Designing a nanobody against glutamate-1-semialdehyde-2,1-aminomutase

Our target is glutamate-1-semialdehyde-2,1-aminomutase (HemL) from Nitrososphaerota, in this sequence: MAGLIVEPVLANMGLVLPEKNFLKDLRKITNQFDIPLIFDEVVNGFRISEGGAQQKFGIKPDITTLGKALGNGFTISAVGGKKEIMNLLSPDGKVYQASTYAGNPVSVAAAISSIKTINKIKNKLYPKLERYCKVMVDEIDDLATDYKIPHTINSIASMFQIFFTTQKVIDYKTSKKSSTKKFHKLFTNLLKNGIFTAPSQYETVFLSDAHTDQNITKALGAYGLSLKAVKN

Our starting nanobody, numbered sequentially rather than by an antibody scheme, is: EVQLVESGGGLVQAGGSLGLSCSASGLTHTILNTGWYRQAPGKQREFVARIQYYDVEIYADTVKGRFTISRDNAKNTVYLQMNSLKPEDTAVYYCSSRTAEGRRYWGQGTLVTVSS

Predicted complex (target, then binder):
Amino acid sequence: MAGLIVEPVLANMGLVLPEKNFLKDLRKITNQFDIPLIFDEVVNGFRISEGGAQQKFGIKPDITTLGKALGNGFTISAVGGKKEIMNLLSPDGKVYQASTYAGNPVSVAAAISSIKTINKIKNKLYPKLERYCKVMVDEIDDLATDYKIPHTINSIASMFQIFFTTQKVIDYKTSKKSSTKKFHKLFTNLLKNGIFTAPSQYETVFLSDAHTDQNITKALGAYGLSLKAVKN
Amino acid sequence: EVQLVESGGGLVQAGGSLGLSCSASGLTHTILNTGWYRQAPGKQREFVARIQYYDVEIYADTVKGRFTISRDNAKNTVYLQMNSLKPEDTAVYYCSSRTAEGRRYWGQGTLVTVSS
């Protein structure tokens, strides 16, 4: 095995967190066998924390991939890692890299601006996002419980998703046990009440710095109406 | 400091009515919801009713159709009108508010006794 790549927090099968010690054990095994560990943080990076999932979980990979939040809407990606590995890239090394948008000046300027802004506001940004996420999760859990709707909710940092199953959602198999009929009803009713979310239970809800107390209050009102419609 | 003060508790005969109120003071953050909970002797605290943004009203099945929650935003006060009271409605009734900064505040409670 030449290398191991993992997405630390899965956001494309609902929100699925790594099991306790999973990332730690991967780091141990990859160190033991001298295998490069790659974190795909295209979704996780800058959303979970300034240092991404690796900072949040305290696990340092050899290579990290970044995208999405790095460009703040502009097309850009980045690969970073240990100096020894990164020195293999052209012009310093023999490994060729290419992309249609590699080094685009507008995208690079947007990424620099995003990083500078995050660095300026990080001590207020991430606590705010965690607070709002906790409020959303706790209140949605209360609503679903009060309506006697079988559910579980996964969350981390600024991300959450409800599943309509009582089974702990730890992988794709358990994620599939969530009622798609109930989720579609939730989505449709949220939309009717002015809250657009992704139309699939396999997407994650993201909070951003643009959210305010008023936005959270409005969203929770809409969840109240929508979860009422979900109960049988 | 946020304070919630309940009033309106007392003794009432079965089939009667009673109105509770909850006044909030010291607010520094937006209120997400305000609700009523009750605890009968020897039982766990249970949800009664809650009012949220968009005037979303949520009721426990045991009180639906008999109790009505409402609010007066000008007075920062939430009301619980309790009709067709039954002896099993006897409990200490607590007001609770959740704010957008994430804290939940509780009042001291008001006793409601429904005699048969």
């Amino acid at each position: 095995m030449a290398g191991l790549i993992v997405e630390p927090v899965l956001a494309n099968m609902g929100l699925v967190l790594p099991e306790k010690n999973f990332l730690k054990d991967l780091r141990k095994i990859t160190n033991q066998f001298d295998i490069p560990l790659i974190f795909d943080e295209v979704v996780n990076g800058f959303r979970i924390s300034e240092g991404g999932a690796q900072q949040k979980f305290g696990i340092k990979p050899d290579i990290t991939t970044l995208g999405k939040a790095l460009g703040n809407g502009f097309t850009i990606s980045a690969v970073g890692g240990k100096k020894e590995i990164m020195n293999l890239l052209s012009p310093d090394g023999k490994v060729y890299q290419a992309s249609t948008y590699a080094g685009n000046p507008v995208s690079v300027a947007a990424a620099i601006s995003s990083i500078k802004t995050i660095n300026k506001i990080k001590n207020k940004l991430y606590p705010k996002l965690e607070r709002y996420c906790k409020v959303m999760v706790d209140e949605i859990d209360d609503l679903a419980t009060d309506y006697k709707i079988p559910h579980t909710i996964n969350s981390i940092a600024s991300m959450f998703q409800i599943f309509f199953t009582t089974q702990k959602v730890i992988d794709y198999k358990t994620s599939k046990k969530s009622s798609t009929k109930k989720f579609h009803k939730l989505f449709t009713n949220l939309l009717k009440n002015g809250i657009f979310t992704a139309p699939s239970q396999y997407e994650t809800v993201f909070l951003s710095d643009a959210h305010t107390d008023q936005n959270i209050t409005k969203a929770l009102g809409a969840y109240g109406l929508s979860l009422k419609a979900v109960k049988n | 400091e946020v304070q919630l003060v309940e009033s309106g508790g007392g003794l009432v005969q079965a089939g009667g009515s009673l109105g509770l109120s909850c006044s909030a003071s010291g607010l520094t953050h937006t209120i997400l919801n305000t609700g009523w909970y009750r605890q009968a002797p020897g039982k766990q605290r249970e949800f009664v009713a809650r009012i949220q943004y968009y005037d979303v009203e949520i009721y426990a099945d045991t009180v639906k159709g008999r109790f009505t929650i409402s609010r007066d935003n000008a007075k920062n006060t939430v009301y619980l009108q309790m009709n067709s009271l039954k002896p099993e409605d006897t409990a200490v009734y607590y007001c609770s508010s959740r704010t957008a900064e994430g804290r939940r505040y509780w009042g001291q409670g008001t006793l409601v006794t429904v005699s048969s």

Every structure and binding outcome here comes from computation, not from experiment.

1. Introduced into the binder, Arg98Trp gives a predicted affinity that is compromised. In the parent, meaning the best design so far, Arg98 of the CDR3 loop forms salt bridges with the target's Asp138 and Glu139. With tryptophan, the model cannot settle on a reliable binding arrangement, so we have no new contacts to read. A rigid, bulky ring may fit poorly against this acidic stretch of helix. We keep the starting design.

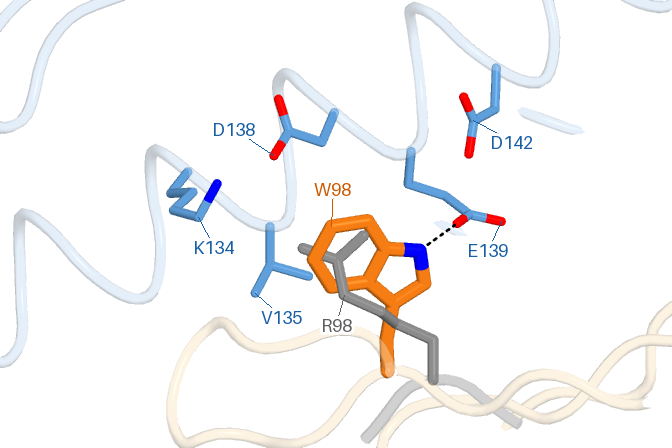
Arg98Trp beside the target's Asp138, Glu139 and Asp142, with the old side chain in gray, the new one in orange and target residues in blue. Here and below, any dashes link polar atoms that lie close in one sampled model; a bond that most other predictions lack is treated as absent in the text.

2. For variant Arg50His, predicted target affinity is similar to the parent's. This CDR2 position trades a salt bridge with the target's Asp146 for a hydrogen bond to the same residue, which may be an adequate replacement. Elsewhere, the binder's Gln52 loses its hydrogen bond to the backbone of Leu220, Tyr53 leaves Lys218, and Arg98 loses its salt bridge with Asp138, all at no evident cost. The parent stays.

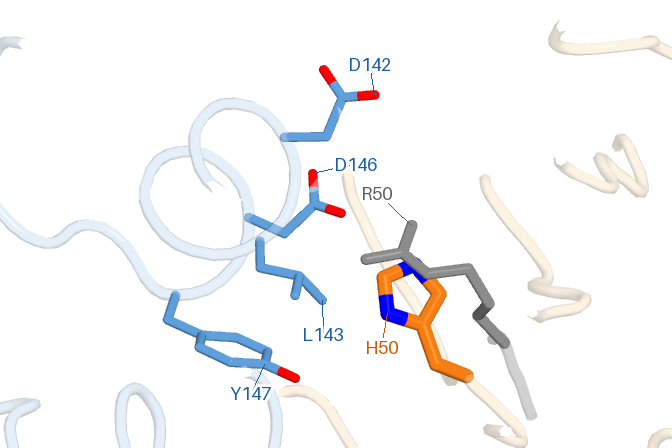
Arg50His near the target's Leu143, Asp146 and Tyr147.

3. The Glu101Arg variant's engagement with the target likely remains steady. Glu101, in CDR3, only grazes the target's Arg131 and Val135. Arginine rests against Arg131, but brings like charges together, so packing and repulsion may cancel. The same neighboring contacts disappear as with Arg50His, and again we keep the parent.

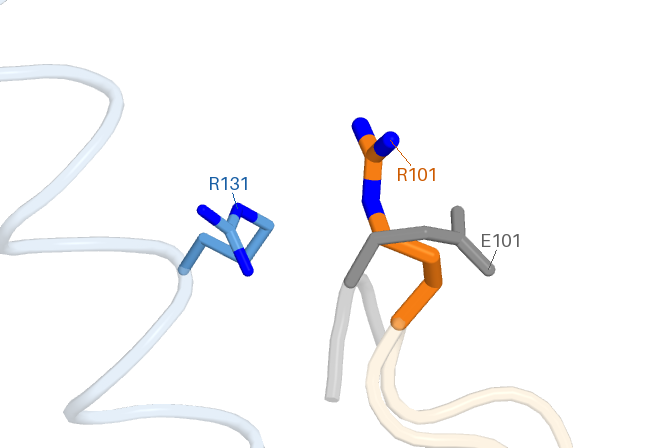
Glu101Arg next to the target's Arg131.

4. For the Ala100Met variant, the predicted strength of binding grows. Ala100, also in CDR3, hydrogen-bonds through its backbone to the target's Arg131 and sits against Asp213. Methionine keeps both and reaches on to Ile216, although the binder's Tyr53 slips off Lys218. A long, flexible, nonpolar side chain plausibly covers hydrophobic surface that alanine is too short to reach. This variant becomes the parent.

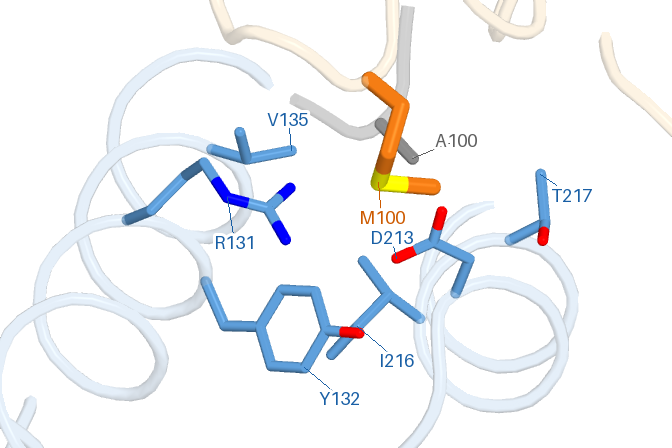
Ala100Met among the target's Arg131, Val135, Asp213 and Ile216.

5. Against the parent, the Tyr53Phe variant ties on predicted affinity. Either ring at this CDR2 position lies against the target's Thr217, so the hydroxyl seems dispensable. The binder's Tyr54 picks up a hydrogen bond to Gln214, without a clear benefit. We stay with tyrosine.

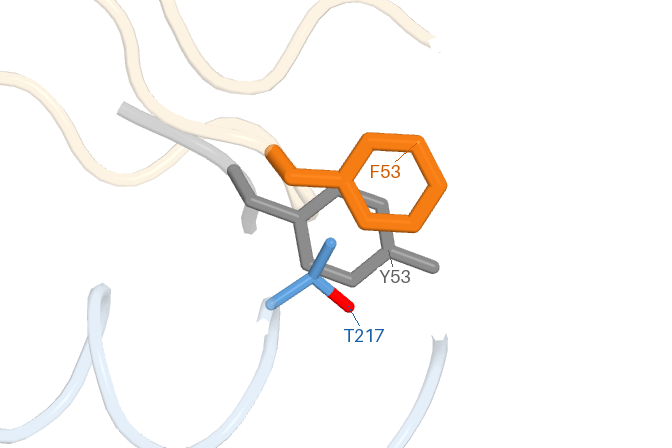
Tyr53Phe beside the target's Thr217.

6. Introduced together, Val56Ser and Arg104Gly give a predicted affinity that is conserved. Val56 in CDR2 gives up its packing on the target's Leu225, and Arg104 in CDR3 its salt bridges with Glu139 and Asp142. Neither replacement holds a lasting contact, and framework residue Tyr37 lets go of Asp146. Meanwhile, the binder's Leu32 shifts from Thr217 to Glu139, and Tyr54 settles against Leu220 and Gly221. That repacking may compensate, or exposed salt bridges may simply be worth less than they look. The parent is unchanged.

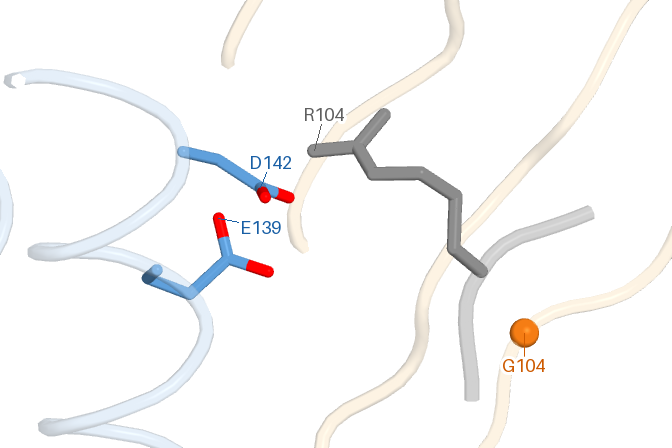
Arg104Gly near the target's Glu139 and Asp142.

7. For the variant combining Tyr53Arg, Arg98Lys and Glu101Ser, predicted affinity is lower than the parent's. Arg53 still touches the target's Thr217, but without an aromatic ring. Lys98 forms salt bridges with Asp138 and Glu139, whereas arginine in this parent packs against those residues and pairs with Glu139 and Asp142. Ser101 drops an already marginal contact, and the binder's Arg50 loses a salt bridge with Glu139. Poorer packing at 53 or 98 could be responsible, but we cannot separate the substitutions, and none is kept.

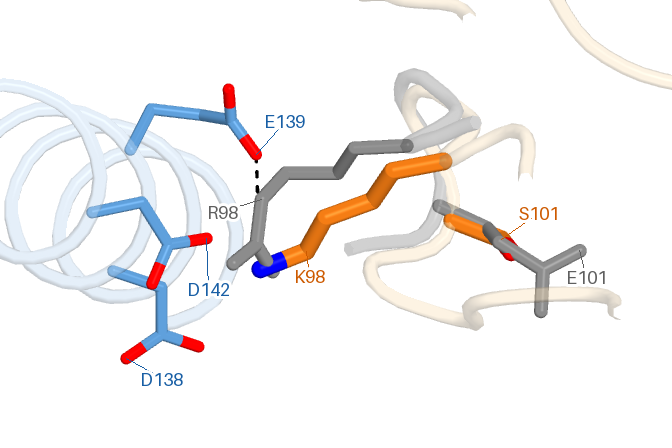
Arg98Lys and Glu101Ser, with the target's Asp138, Glu139 and Asp142.

8. With Leu32Val and Asn33Ser, both in CDR1, engagement with the target likely intensifies. Leu32 leans on the target's Thr217 and Leu220, while valine rests on Glu139 instead. Serine preserves the hydrogen bond that asparagine makes to Glu139. In the binder's CDR3, Arg98 gains a hydrogen bond to the backbone of Asp138 and Met100 adds Val135, though Arg104 loses its salt bridge with Glu139. The smaller side chains may let the loops seat more closely on this helix. We carry both forward as the new parent.

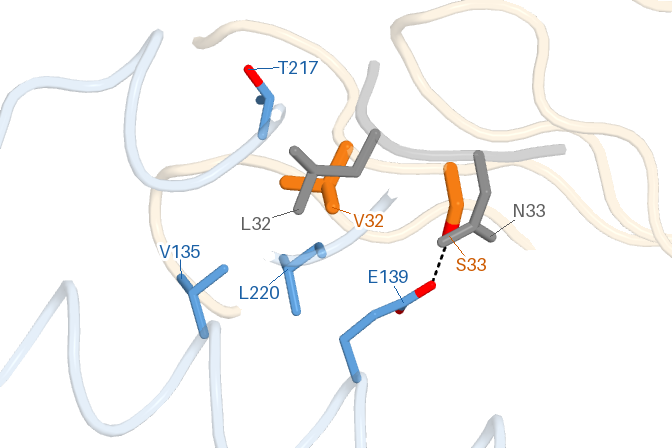
Leu32Val and Asn33Ser near the target's Val135, Glu139, Thr217 and Leu220.

9. For the variant carrying Ser33Ile, Ile58Met and Arg104Tyr, the predicted strength of binding shrinks sharply. Isoleucine cannot make serine's hydrogen bond and hardly reaches the target's Glu139. Tyr104 does hydrogen-bond to Glu139, but gives up the salt bridge with Asp142. In CDR2, Met58 spreads beyond Tyr147 onto Leu143 and Asp146, while the binder's framework residues Tyr37 and Phe47 lose Asp146. Methionine may be crowding them out, and the lost polar group at 33 is another suspect. We keep the parent.

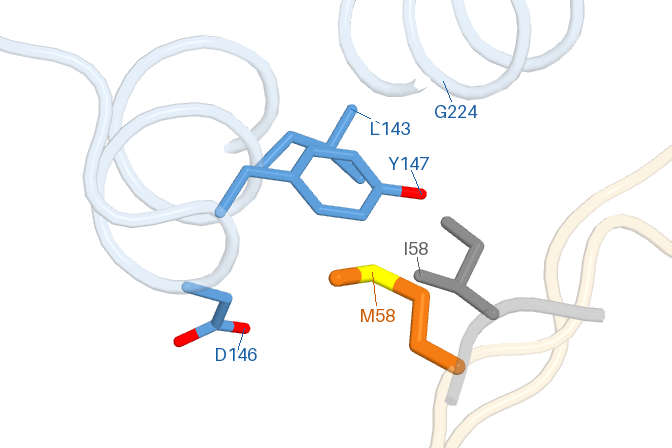
Ile58Met beside the target's Leu143, Asp146 and Tyr147.

10. Against the parent, the variant with Arg50Tyr, Tyr54Thr and Val56Gly loses on predicted affinity. Tyr50 still packs on the target's Leu143 and hydrogen-bonds to Glu139, but the salt bridges with Glu139 and Asp146 are gone. Thr54 only brushes Thr217, where tyrosine covers both Thr217 and Lys218, and Gly56 leaves Gly221 and Leu225 behind. Since histidine at 50 and serine at 56 are tolerated in earlier variants, the cost may lie in the missing ring at 54, or in thinning so much of CDR2's contact at once. The parent stays.

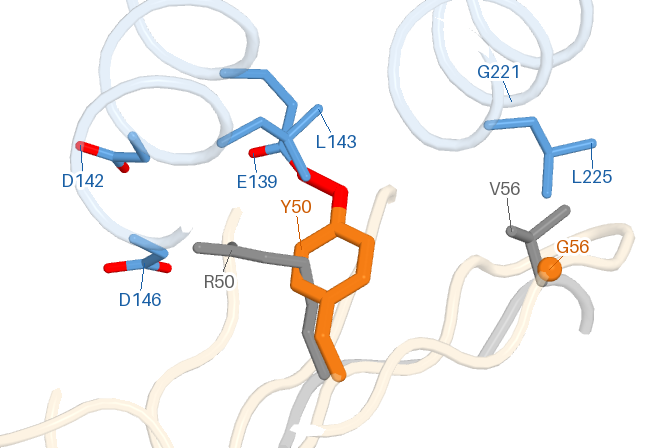
Arg50Tyr and Val56Gly, with the target's Glu139, Leu143, Asp146, Gly221 and Leu225.

11. Introduced alone, Ser33Arg gives a predicted affinity that is compromised. In place of serine's hydrogen bond to the target's Glu139, arginine packs on that residue and forms salt bridges with it and Asp142. Yet the binder's Arg98 loses its hydrogen bond to the backbone of Asp138, and Tyr54 comes off Thr217. The charges match, but the side chain is probably too large for the space and disturbs its neighbors. We retain serine.

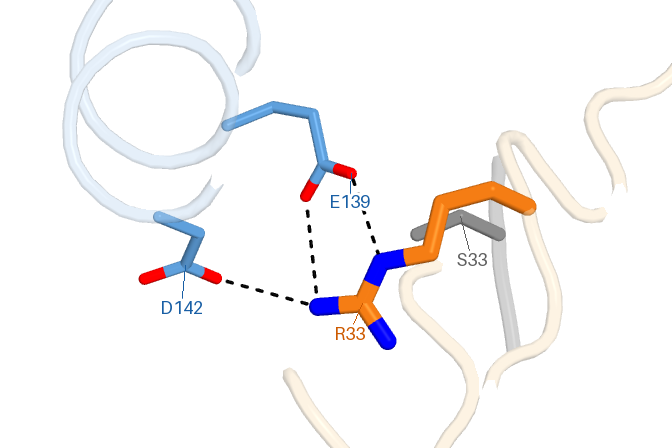
Ser33Arg facing the target's Glu139 and Asp142.

12. For the variant pairing Gln52Trp with Gly102Asp, predicted affinity is similar to the parent's. In CDR2, Trp52 exchanges a hydrogen bond to the backbone of the target's Leu220 for one to Glu139, and packs against Leu143, Thr217, Leu220, Gly221 and Gly224. In CDR3, Asp102 presses on Lys134, Val135 and Asp138, which glycine only skims. It pairs with Lys134 but sits close to the like-charged Asp138. That repulsion, along with the binder's Val32 leaving Glu139 and Arg98 losing its salt bridge with Asp138, may offset the added packing. Neither substitution is kept.

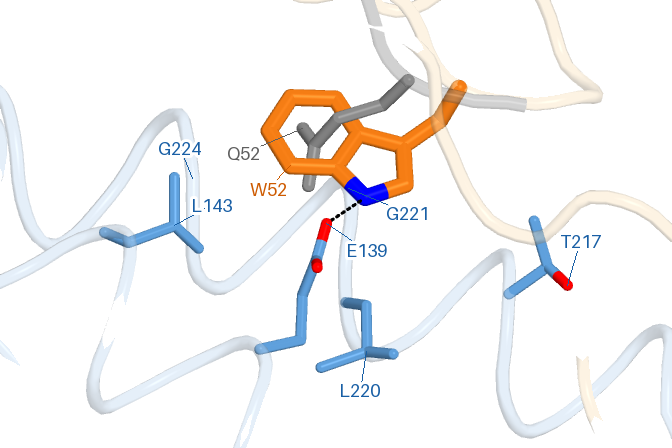
Gln52Trp among the target's Glu139, Leu143, Thr217, Leu220, Gly221 and Gly224.

13. With Ile58Gly, Arg98Leu and Glu101Arg, engagement with the target likely intensifies. Gly58 all but leaves the target's Tyr147, and the binder's Phe47 and Arg50 now pack there instead, perhaps using the freed space. Leu98 stays against Asp138 and Glu139 while giving up all of arginine's salt bridges and its hydrogen bond, and Gln52 gains a hydrogen bond to Glu139. Arg101 only grazes Arg131, and its neutral result alone on the starting design suggests that it contributes little. We cannot apportion the gain, but position 98 evidently can do without a charge. All three go into the new parent.

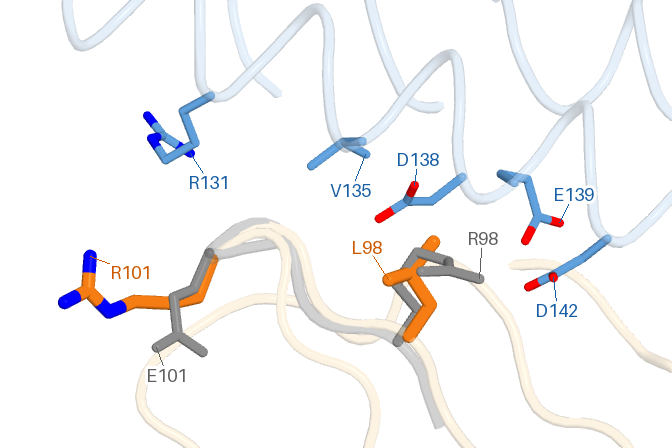
Arg98Leu and Glu101Arg near the target's Arg131, Asp138, Glu139 and Asp142.

14. For the variant with Tyr53Trp and Gly58Glu, the predicted strength of binding shrinks sharply. Trp53 lies on the target's Thr217 much as tyrosine does. Glu58 packs on Tyr147, while the binder's Phe47 and Arg50 lose that residue and Val56 loses Gly224. Arg104 regains a salt bridge with Glu139, which does not rescue the variant. Refilling position 58, and with a negative charge near the target's Asp146, is a plausible cause, though the larger ring at 53 may share the blame. We keep the parent.

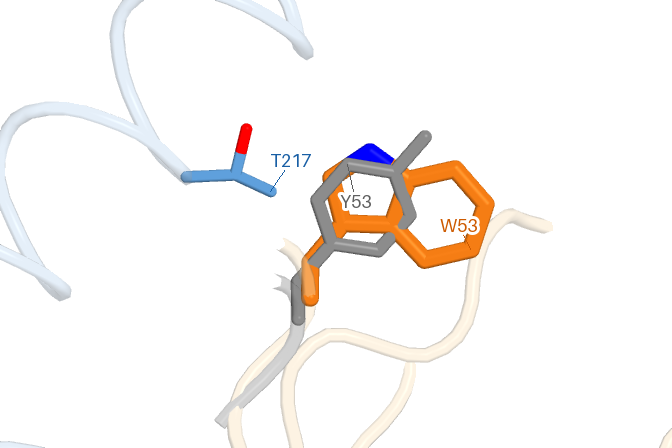
Tyr53Trp beside the target's Thr217.

The best design overall is therefore variant 13, which carries Leu32Val, Asn33Ser, Ile58Gly, Arg98Leu, Ala100Met and Glu101Arg. It has a confidently modelled interface and is predicted to bind far better than the starting nanobody.

Its sequence is: EVQLVESGGGLVQAGGSLGLSCSASGLTHTIVSTGWYRQAPGKQREFVARIQYYDVEGYADTVKGRFTISRDNAKNTVYLQMNSLKPEDTAVYYCSSLTMRGRRYWGQGTLVTVSS

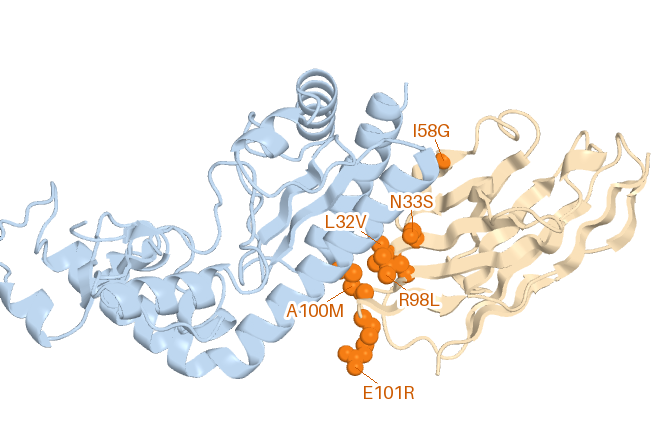
The whole final complex, with the target in pale blue, the binder in pale orange and the side chains that differ from the start as orange spheres.

So what does this target want from a binder? Across its helical surface, the predictions favor fit over added charge. The clearest case is a long, nonpolar side chain at binder position 100, where methionine finally rests on the target's Tyr132, Val135, Asp213 and Ile216. Around the target's Glu139, they favor compact residues: valine at 32, a small hydrogen-bond donor at 33 and, as part of a combined change, leucine at 98. The binder's Arg50 and Gln52 supply further polar partners for that glutamate.

At the target's Asp146 and Tyr147, the favored arrangement uses the binder's Tyr37, Phe47 and Arg50, with position 58 small enough to leave them room. On the helix running from Thr217 to Leu225, it uses tyrosine or phenylalanine at binder position 53, tyrosine at 54 and valine at 56. Toward the edges, the binder's Glu57, Tyr59 and Asp61 engage Lys228 and Lys231, though no variant tests them. Positions 52, 56, 101, 102 and 104 each tolerate a change in at least one variant.

The predictions argue against tryptophan at 98 and arginine at 33, each unfavorable on its own. Less certainly, because they come in combinations, they also disfavor isoleucine at 33, methionine or glutamate at 58, arginine or tryptophan at 53, and stripping several CDR2 contacts at once. On this acidic surface, a new salt bridge is no guarantee of tighter predicted binding, so we should always ask what it costs the neighboring residues.